Client: The target is the polymerase beta nucleotidyltransferase domain-containing protein from Candidatus Aerophobetes.
Target sequence: MERPSLNIYDREKRQSRMPIRKELKRYDLQFVREKLSPFFTKSRVILAYLFGSQVKGEIGPMSDIDIAVLWNKDEKEKLKKSLLLQSQIKERLCAEYIEVGSLNDQTLSFCYNVIKDGICIFGKEKDRVEYETSILNEYLDFSYLAEEYNRAFSQAIRKEK
Starting binder sequence: MSIKEKVKEFFKAIKNAKKIDSDDRRKFLRSTLKRLEEMFKDLEKDGGDDVDEDLIFIIEVIMEIVKYKMNE

Predicted complex (target, then binder):
Amino acid sequence: MERPSLNIYDREKRQSRMPIRKELKRYDLQFVREKLSPFFTKSRVILAYLFGSQVKGEIGPMSDIDIAVLWNKDEKEKLKKSLLLQSQIKERLCAEYIEVGSLNDQTLSFCYNVIKDGICIFGKEKDRVEYETSILNEYLDFSYLAEEYNRAFSQAIRKEK
Amino acid sequence: MSIKEKVKEFFKAIKNAKKIDSDDRRKFLRSTLKRLEEMFKDLEKDGGDDVDEDLIFIIEVIMEIVKYKMNE
């Protein structure tokens, strides 16, 4: 049974129309949030997103559960804590194909795609708004500069004739 | 003014809204939301094959951010 759209990020996601990977077929979005929130709280994760094939509704033999977490800027052991979370979540969900990655260490394009195609599963709304405002603003700046370079490059190619 | 430049102005307006007194801030944000909704409707109406899906998504998120800040 599908659950209603949550807040501003769950609306119209393709996940609600597609089967979840076999391990996640026993879980829905609300169940995942309830089961994982204690781990994120104890570890002091600021935000967590579910993304990848589970969100896009792609089903295959190697479908993974991908989780991206945002750590406080002062966190010094992001990789170690991310790997610990990964192990804990694998055990909790009885799922072998779970990856937990740090948003702090990813490219702007990666973070943008997690926001666009993923689902926020943990964090305060204030923190999510602040993070997403920053990423979207930077992404818009970056895409604008890329368009200017492409336009200038195209003009230079035409002049070489 | 291009649509991307207009969207950047909305980001600046939201960032600077903290500097506005709370009564004027809500009025400012409500006006901002109305302009965003008008821009979104225009883009959907005129979109066709040239629609920039990333820009539409960004505008949708900005509208939700403004709604959140109006109730903050």
Every structure and every verdict on binding here comes from computer modelling, not from a laboratory measurement.

Client: The first design makes three changes on helix 1 of the binder: Lys4 to Leu, Lys8 to Arg and Phe11 to Ile. How does it compare with the starting design?

Consultant: It is predicted to bind far more weakly, so the starting design remains the reference. There, the binder's Lys4 and Lys8 form salt bridges with the target's Glu147 and Asp141, while Phe11 sits against Thr133, Leu136, Asn137 and Leu140. With all three changes, the model finds no dependable placement for the binder. Lys4 to Leu gives up a positive charge and Phe11 to Ile an aromatic ring, so either may contribute, but the group can't be separated.

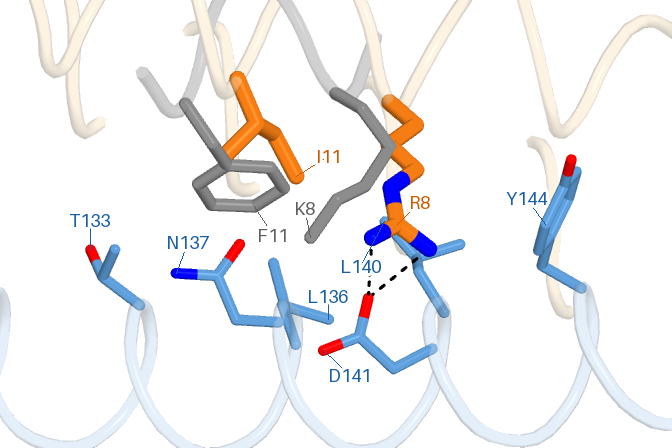
Binder changes Phe11 to Ile and Lys8 to Arg, old side chains gray and new ones orange, near target residues Leu136, Leu140 and Asp141 in blue. Only one of the repeated predictions is pictured each time, with dashes for its possible hydrogen bonds; the description keeps to bonds found in a majority of the models.

Client: Next is a single change on helix 3, Val61 to Leu. What happens?

Consultant: This design is predicted to bind more tightly, and Leu61 is carried forward into a new reference. Val61 touches the target's Leu136; Leu61 reaches both Leu136 and Glu132. The likely reason is size: a larger greasy side chain covers more of the surface. The binder also shifts in the model. Lys15 gains a hydrogen bond to Asn137 and Ile62 now meets Leu136, while Lys4 loses its salt bridge with Glu147. The gain therefore comes with a rearrangement, not just one better contact.

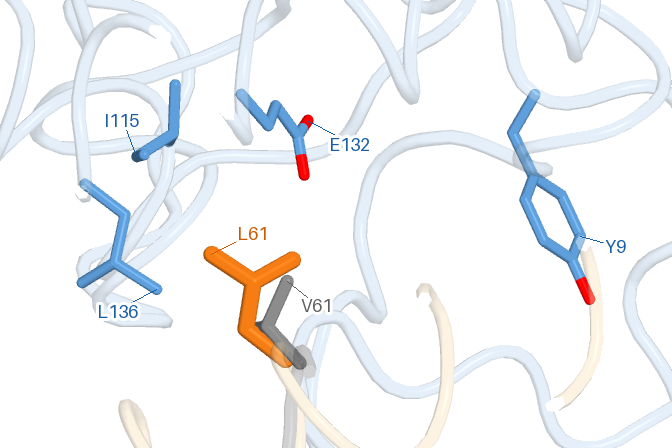
Binder change Val61 to Leu, with target residues Glu132 and Leu136 among those drawn.

Client: With Leu61 in place, Ile14 on helix 1 changes to Tyr. Does that help or hurt?

Consultant: The change is predicted to be harmful, though not drastically so, and Ile14 stays. Neither Ile14 nor Tyr14 has a steady contact with the target, so the interface contacts don't explain the result directly. The binder does shift in the model. One possibility is that the bulkier, more polar Tyr disturbs how the binder's own helices pack, but that is only an inference.

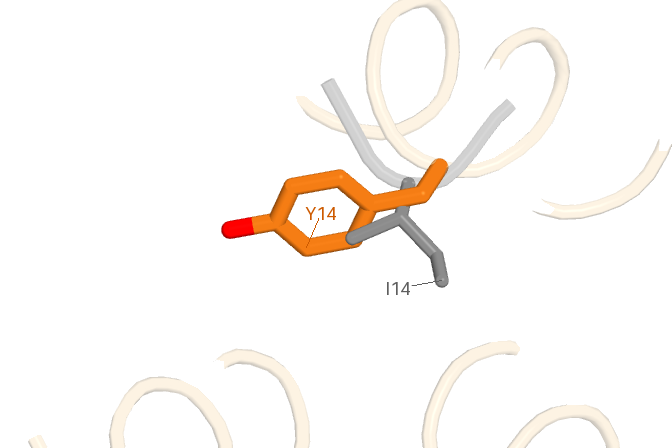
Binder change Ile14 to Tyr, with the old binder laid onto the new pose and no target residue close enough to be drawn.

Client: Another design combines Lys8 to Arg and Lys15 to Met on helix 1 with Ile58 to Gln on helix 3. How does this one fare?

Consultant: It is predicted to bind more tightly than the reference, and all three changes are carried forward. Arg8 keeps the salt bridge that Lys8 makes with the target's Asp141 and adds contact with Leu140 and Tyr144. Met15 gives up Lys15's hydrogen bond to Asn137 and rests against Thr133 instead. Gln58 still touches Leu136, as Ile58 does, and adds a hydrogen bond to Tyr112. Nearby, the binder's Lys12 picks up a hydrogen bond to Asn137 and a salt bridge with Asp141. These gains plausibly add up, but nothing shows which change matters most.

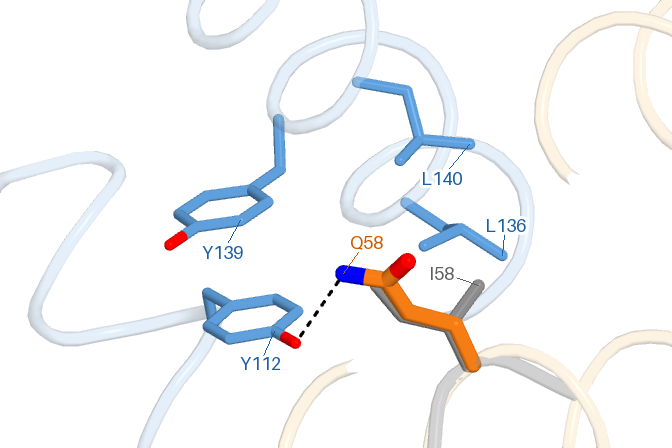
Binder change Ile58 to Gln, with the old binder laid onto the new pose and target residues Tyr112 and Leu136 among those drawn.

Client: Three changes on helix 3 follow: Glu60 to Ala, Ile62 to Tyr and Glu64 to Asp. What is the prediction?

Consultant: A large loss: the design is predicted to bind much more weakly, and the reference stands. In the reference, Ile62 touches the target's Leu136, Glu64 forms a salt bridge with Arg128, and Glu60 has no steady contact. After the changes, the model can't place the binder reliably. Tyr62 is a bulky, partly polar replacement beside a greasy contact, so it is a reasonable suspect, but the three changes arrive together and the blame can't be assigned.

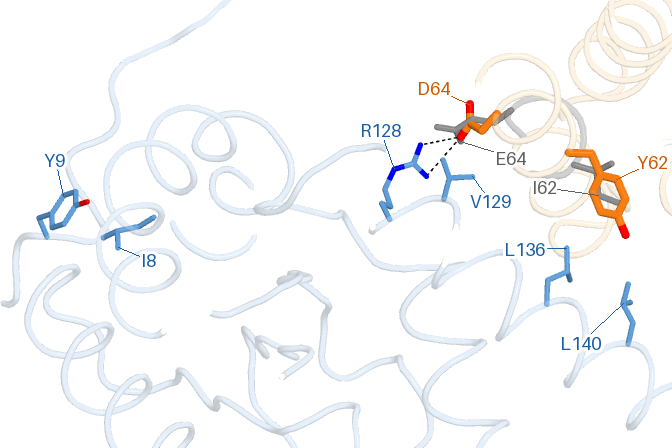
Binder changes Glu64 to Asp and Ile62 to Tyr, with target residues Arg128 and Leu136 among those drawn.

Client: Ile65, also on helix 3, changes to Phe by itself. Is the larger side chain useful?

Consultant: No, this design is predicted to bind more weakly, and Ile65 is kept. Both Ile65 and Phe65 touch the target's Thr133, so the direct contact survives. What changes is the surroundings. The binder shifts, Arg8 loses Leu140, Met15 loses Thr133, and Tyr68 loses its packing against Glu125. New contacts appear too, including one from Leu61 to Thr133, but they don't make up for it. Perhaps Phe is too large to fit here without moving its neighbors.

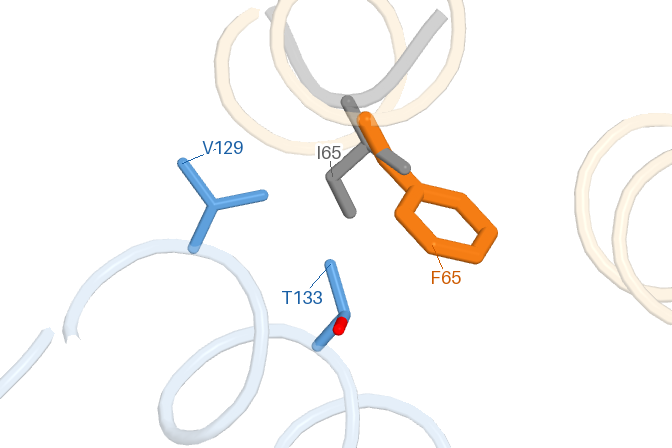
Binder change Ile65 to Phe, with target residues Val129 and Thr133.

Client: Now Gly47 to Pro on helix 2, Val51 to Gln in the loop, and Glu64 to Arg on helix 3 come together. What does the model say?

Consultant: The set is predicted to be harmless: binding is about level with the reference, which stays unchanged. Positions 47 and 51 have no steady target contact before or after. Position 64 changes its partners. Glu64 pairs with the target's Arg128, while Arg64 sits close to that same positive charge but forms salt bridges with Glu125 and Glu132. The new attractions probably offset the repulsion.

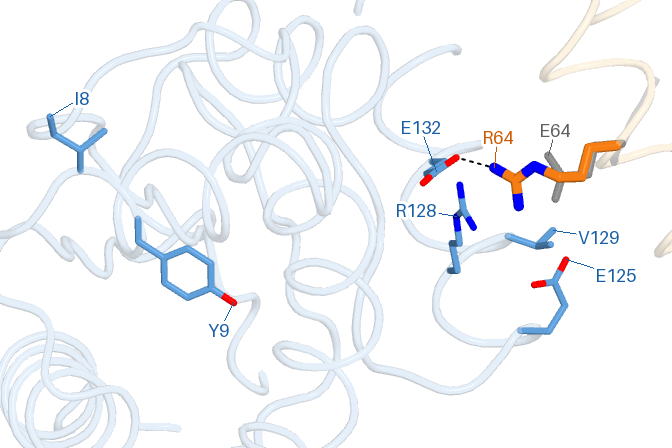
Binder change Glu64 to Arg, with target residues Glu125, Arg128 and Glu132 among those drawn.

Client: Glu60 to Phe, Leu61 to Asn and Ile65 to Glu make up the next helix 3 design. How does it do?

Consultant: It is predicted to bind far more weakly, so none of the three is kept. In the reference, Leu61 covers the target's Glu132 and Leu136, and Ile65 touches Thr133; Glu60 has no steady contact. The changed binder has no trustworthy docked position. Two greasy contact residues become polar or charged at once, which probably weakens the helix's grip, though the design can't show how much each contributes.

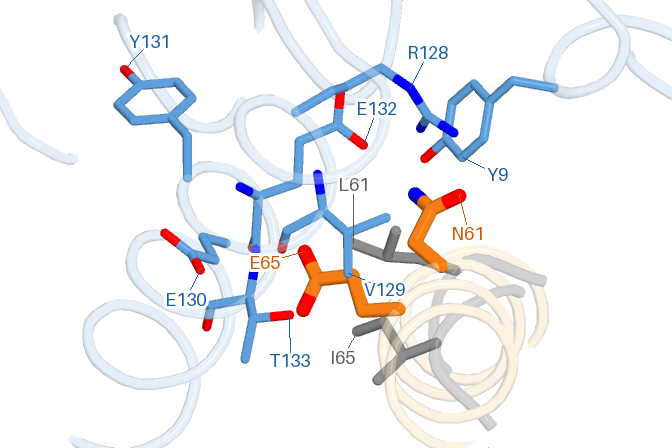
Binder changes Leu61 to Asn and Ile65 to Glu, with the variant laid onto the earlier design's pose and target residues Glu132 and Thr133 among those drawn.

Client: What if Glu64 to Arg is made alone?

Consultant: Binding is predicted to stay about the same, and the reference keeps Glu64. The exchange of partners seen in the earlier combination appears again: the salt bridge with the target's Arg128 goes, and Arg64 pairs with Glu125 and Glu132. Elsewhere, Arg8 loses its contact with Leu140, while Met15 gains Asn137 and Ile65 gains Val129. This region of the target carries both charges, which may be why either sign is tolerated.

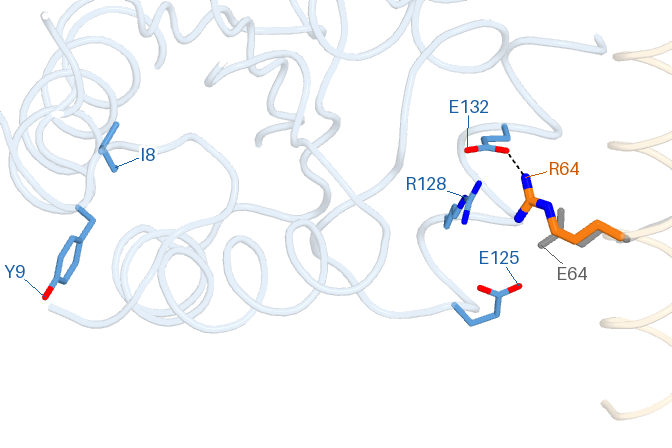
Binder change Glu64 to Arg, with target residues Glu125, Arg128 and Glu132 among those drawn.

Client: Lys18 to Arg, on helix 1?

Consultant: Predicted to be harmless, with no real difference from the reference, which stays as it is. Neither Lys18 nor Arg18 makes a steady contact with the target, and the positive charge is preserved. A like-for-like swap away from the interface would be expected to matter little.

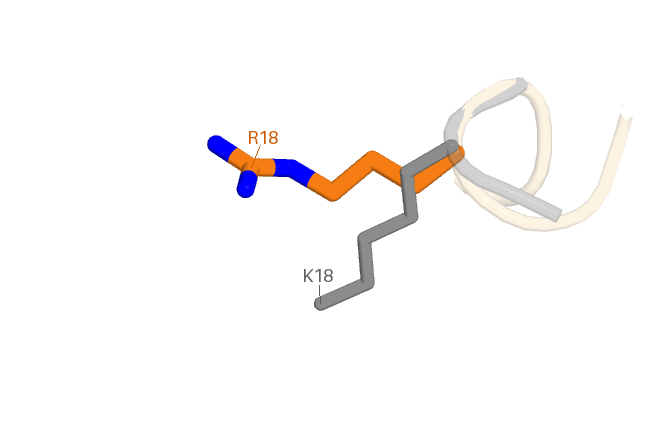
Binder change Lys18 to Arg, with no target residue close enough to be drawn.

Client: Phe57 on helix 3 changes to Trp. Does a bigger aromatic ring alter the prediction?

Consultant: Hardly: the design is predicted to bind about as well as the reference, and Phe57 remains. Phe57 lies against the target's Tyr112, Ile115 and Lys116, and Trp57 touches the same three. Asp54 also gains a hydrogen bond to Tyr112, without a clear benefit overall. Both side chains are large and aromatic, which probably explains why the swap is tolerated.

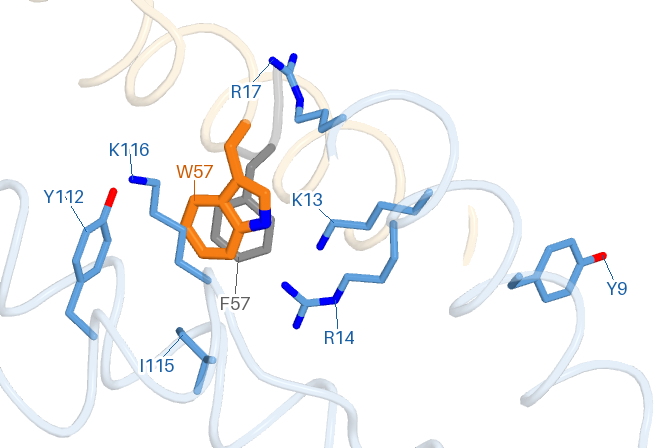
Binder change Phe57 to Trp, with target residues Tyr112, Ile115 and Lys116 among those drawn.

Client: Helix 3 then takes Glu53 to Met, Phe57 to Ile and Glu60 to Asp. What is the result?

Consultant: Binding is predicted to be far weaker, and the reference is retained. Here the contacts can still be read. Ile57 keeps the target's Lys116 but loses Tyr112 and Ile115, most likely because it is smaller than Phe and has no ring. Glu53 has only a marginal contact with Lys116, which Met53 lacks, and position 60 touches nothing steadily either way. Gln58 also loses Leu136, and Leu61 loses Glu132. Phe57 to Ile has the clearest direct cost, but the other two changes can't be cleared.

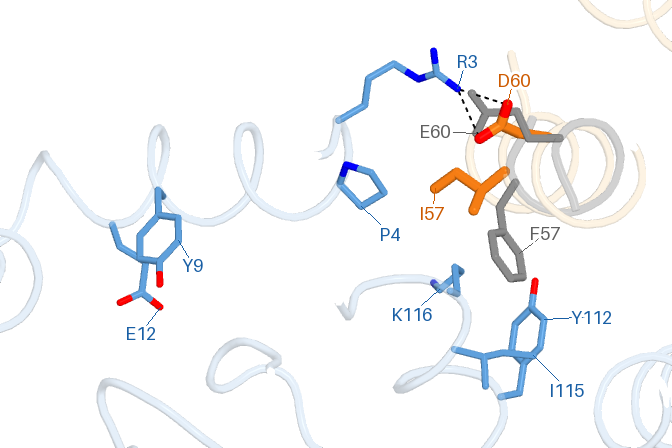
Binder changes Phe57 to Ile and Glu60 to Asp, with target residues Tyr112, Ile115 and Lys116 among those drawn.

Client: Ile56 to Gln, still on helix 3?

Consultant: This one is predicted to be harmless; it neither improves on the reference nor replaces it. Ile56 has no steady contact with the target, and Gln56 gains none. With no contact at stake, a greasy side chain giving way to a polar one appears to make little difference.

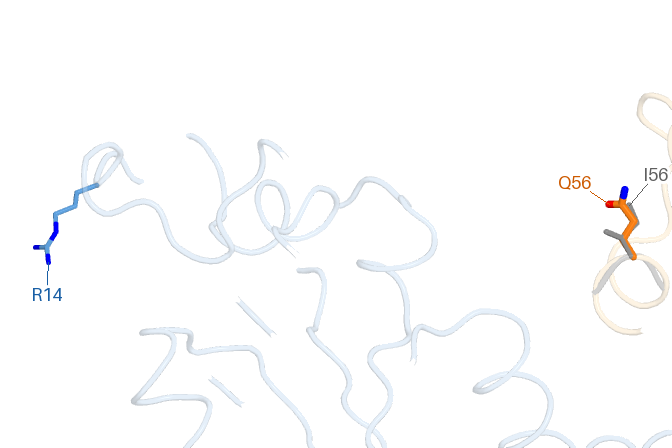
Binder change Ile56 to Gln, with target residue Arg14.

Client: The next set is Lys4 to Arg on helix 1, Glu44 to Lys on helix 2 and Ile56 to Leu on helix 3. Where does it land?

Consultant: About level with the reference in predicted binding, so nothing is carried forward. Lys4 now has only a slight contact with the target's Glu147, and Arg4 has the same. Positions 44 and 56 stay clear of steady contact throughout. Arg4 preserves the positive charge facing Glu147, which fits the unchanged result.

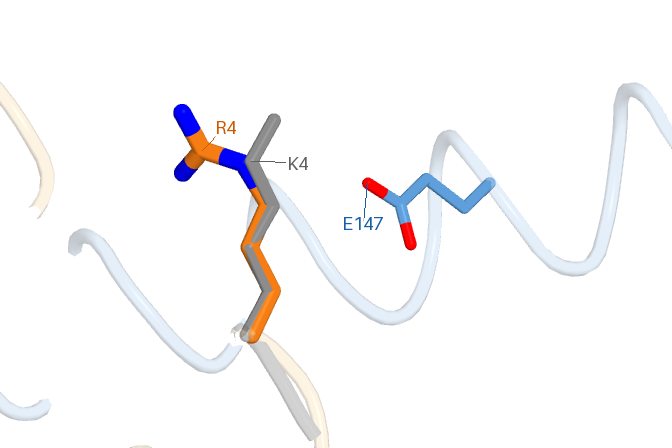
Binder change Lys4 to Arg, with target residue Glu147.

Client: Glu64 changes to Gln, which removes its charge. Does the design suffer?

Consultant: Not noticeably; the change is predicted to be harmless, and Glu64 stays in the reference. Glu64's salt bridge with the target's Arg128 gives way to a hydrogen bond from Gln64 to the same residue. Since Arg64 is also tolerated, this particular salt bridge is probably not essential.

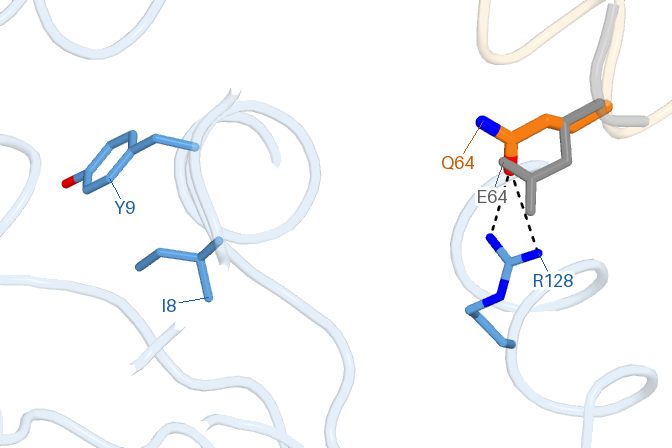
Binder change Glu64 to Gln, with target residue Arg128 among those drawn.

Client: In the loop, Val51 changes to Glu. What follows?

Consultant: Predicted binding is about the same, and Val51 is retained. Neither side chain has a steady contact with the target. Lys4, on helix 1, regains a salt bridge with Glu147 in this model, yet the overall prediction doesn't move. That suggests this salt bridge adds little by itself.

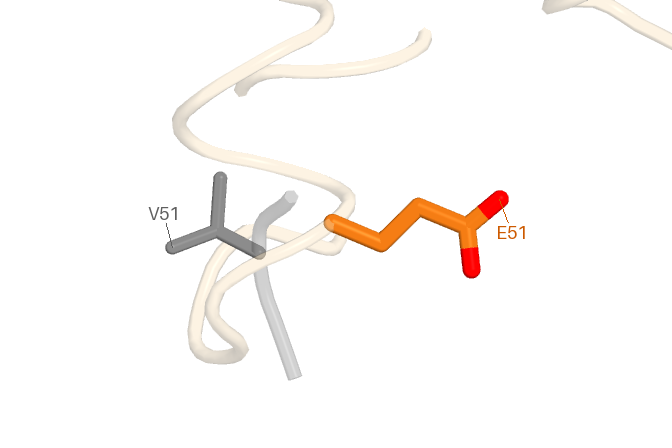
Binder change Val51 to Glu, with the old binder laid onto the new pose and no target residue close enough to be drawn.

Client: Val51 to Leu is then combined with Leu61 to Asp and Tyr68 to Ile on helix 3. How does that compare?

Consultant: It is predicted to bind far more weakly, and the reference holds. Leu61 touches the target's Glu132 and Leu136, and Tyr68 lies against Glu125, Lys126 and Val129; Val51 contacts nothing steadily. With the changes, the model offers no reliable docking. Asp61 would put a negative charge where Leu61 meets Glu132 and Leu136, a likely problem, but the loss of Tyr68's ring may matter as well.

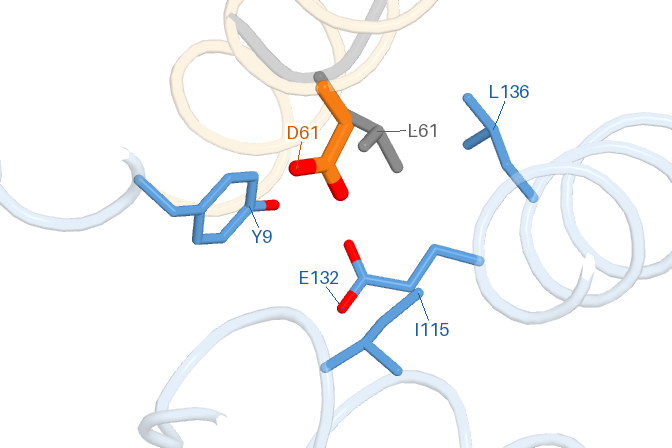
Binder change Leu61 to Asp, with the variant laid onto the earlier design's pose and target residues Glu132 and Leu136 among those drawn.

Client: Arg8 to Tyr on helix 1 joins Phe57 to Met and Tyr68 to Asp on helix 3. What is predicted?

Consultant: Much weaker binding, so all three original residues stay. Arg8 forms a salt bridge with the target's Asp141 and touches Leu140 and Tyr144; Phe57 and Tyr68 supply aromatic contacts at Tyr112 and Val129, among others. The model loses a dependable position for the changed binder. Three contact residues lose their charge or ring together, which plausibly accounts for the collapse without identifying a main culprit.

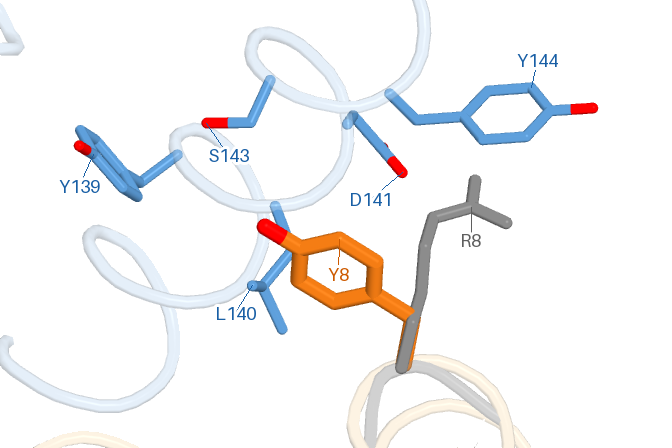
Binder change Arg8 to Tyr, with the variant laid onto the earlier design's pose and target residues Leu140, Asp141 and Tyr144 among those drawn.

Client: And Glu44 to Gln on helix 2, with Glu53 to Asp and Leu61 to Glu on helix 3?

Consultant: This design is predicted to be much the weaker binder, and the reference is unchanged. Glu44 has no steady contact, Glu53 only grazes the target's Lys116, and Leu61 covers Glu132 and Leu136. Once again the model can't settle the binder in place. Glu61 would bring a negative charge near Glu132 and lose greasy cover over Leu136, making it the likeliest cause, though not an isolated one.

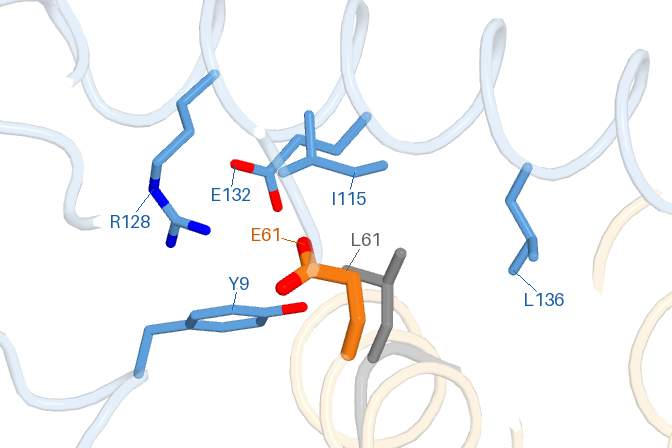
Binder change Leu61 to Glu, with the variant laid onto the earlier design's pose and target residues Glu132 and Leu136 among those drawn.

Client: Which design ends up best overall?

Consultant: The one carrying Val61 to Leu, Lys8 to Arg, Lys15 to Met and Ile58 to Gln. It is predicted to bind far more tightly than the starting design.
Final binder sequence: MSIKEKVREFFKAIMNAKKIDSDDRRKFLRSTLKRLEEMFKDLEKDGGDDVDEDLIFQIELIMEIVKYKMNE

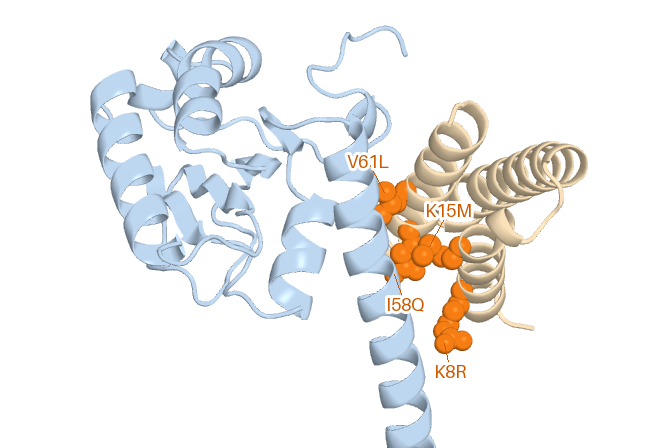
The whole final complex, target pale blue and binder pale orange, with the side chains that differ from the start as orange spheres.

Client: What does this target want from a binder?

Consultant: The predictions favor two binder helices, 1 and 3, that combine greasy cover with well-placed charge. At position 61, they favor Leu over Val against the target's Leu136 and Glu132; Asn, Asp and Glu appear only in designs that fail badly. Position 65 suits Ile better than Phe, and Ile62 is worth keeping beside Leu136.

Position 57 calls for a large aromatic side chain against Tyr112, Ile115 and Lys116: Phe and Trp do equally well, while Ile and Met occur only in much weaker combinations. Phe11 and Tyr68 also make broad contacts, and every design that replaces either one does badly, always alongside other changes.

On helix 1, a positive charge at position 8 suits Asp141. Arg8 belongs to the best design, as do Met15 and Gln58, but their separate contributions are unknown. Position 64 is flexible, since Glu, Gln and Arg are all predicted to perform alike.

Away from the contacts, Lys18 to Arg, Ile56 to Gln and Val51 to Glu are harmless, but lack of contact is no guarantee: Ile14 to Tyr is predicted to weaken binding. What the predictions advise against is putting polar or negative side chains at position 61, adding bulk at 65, and replacing several contact residues at once.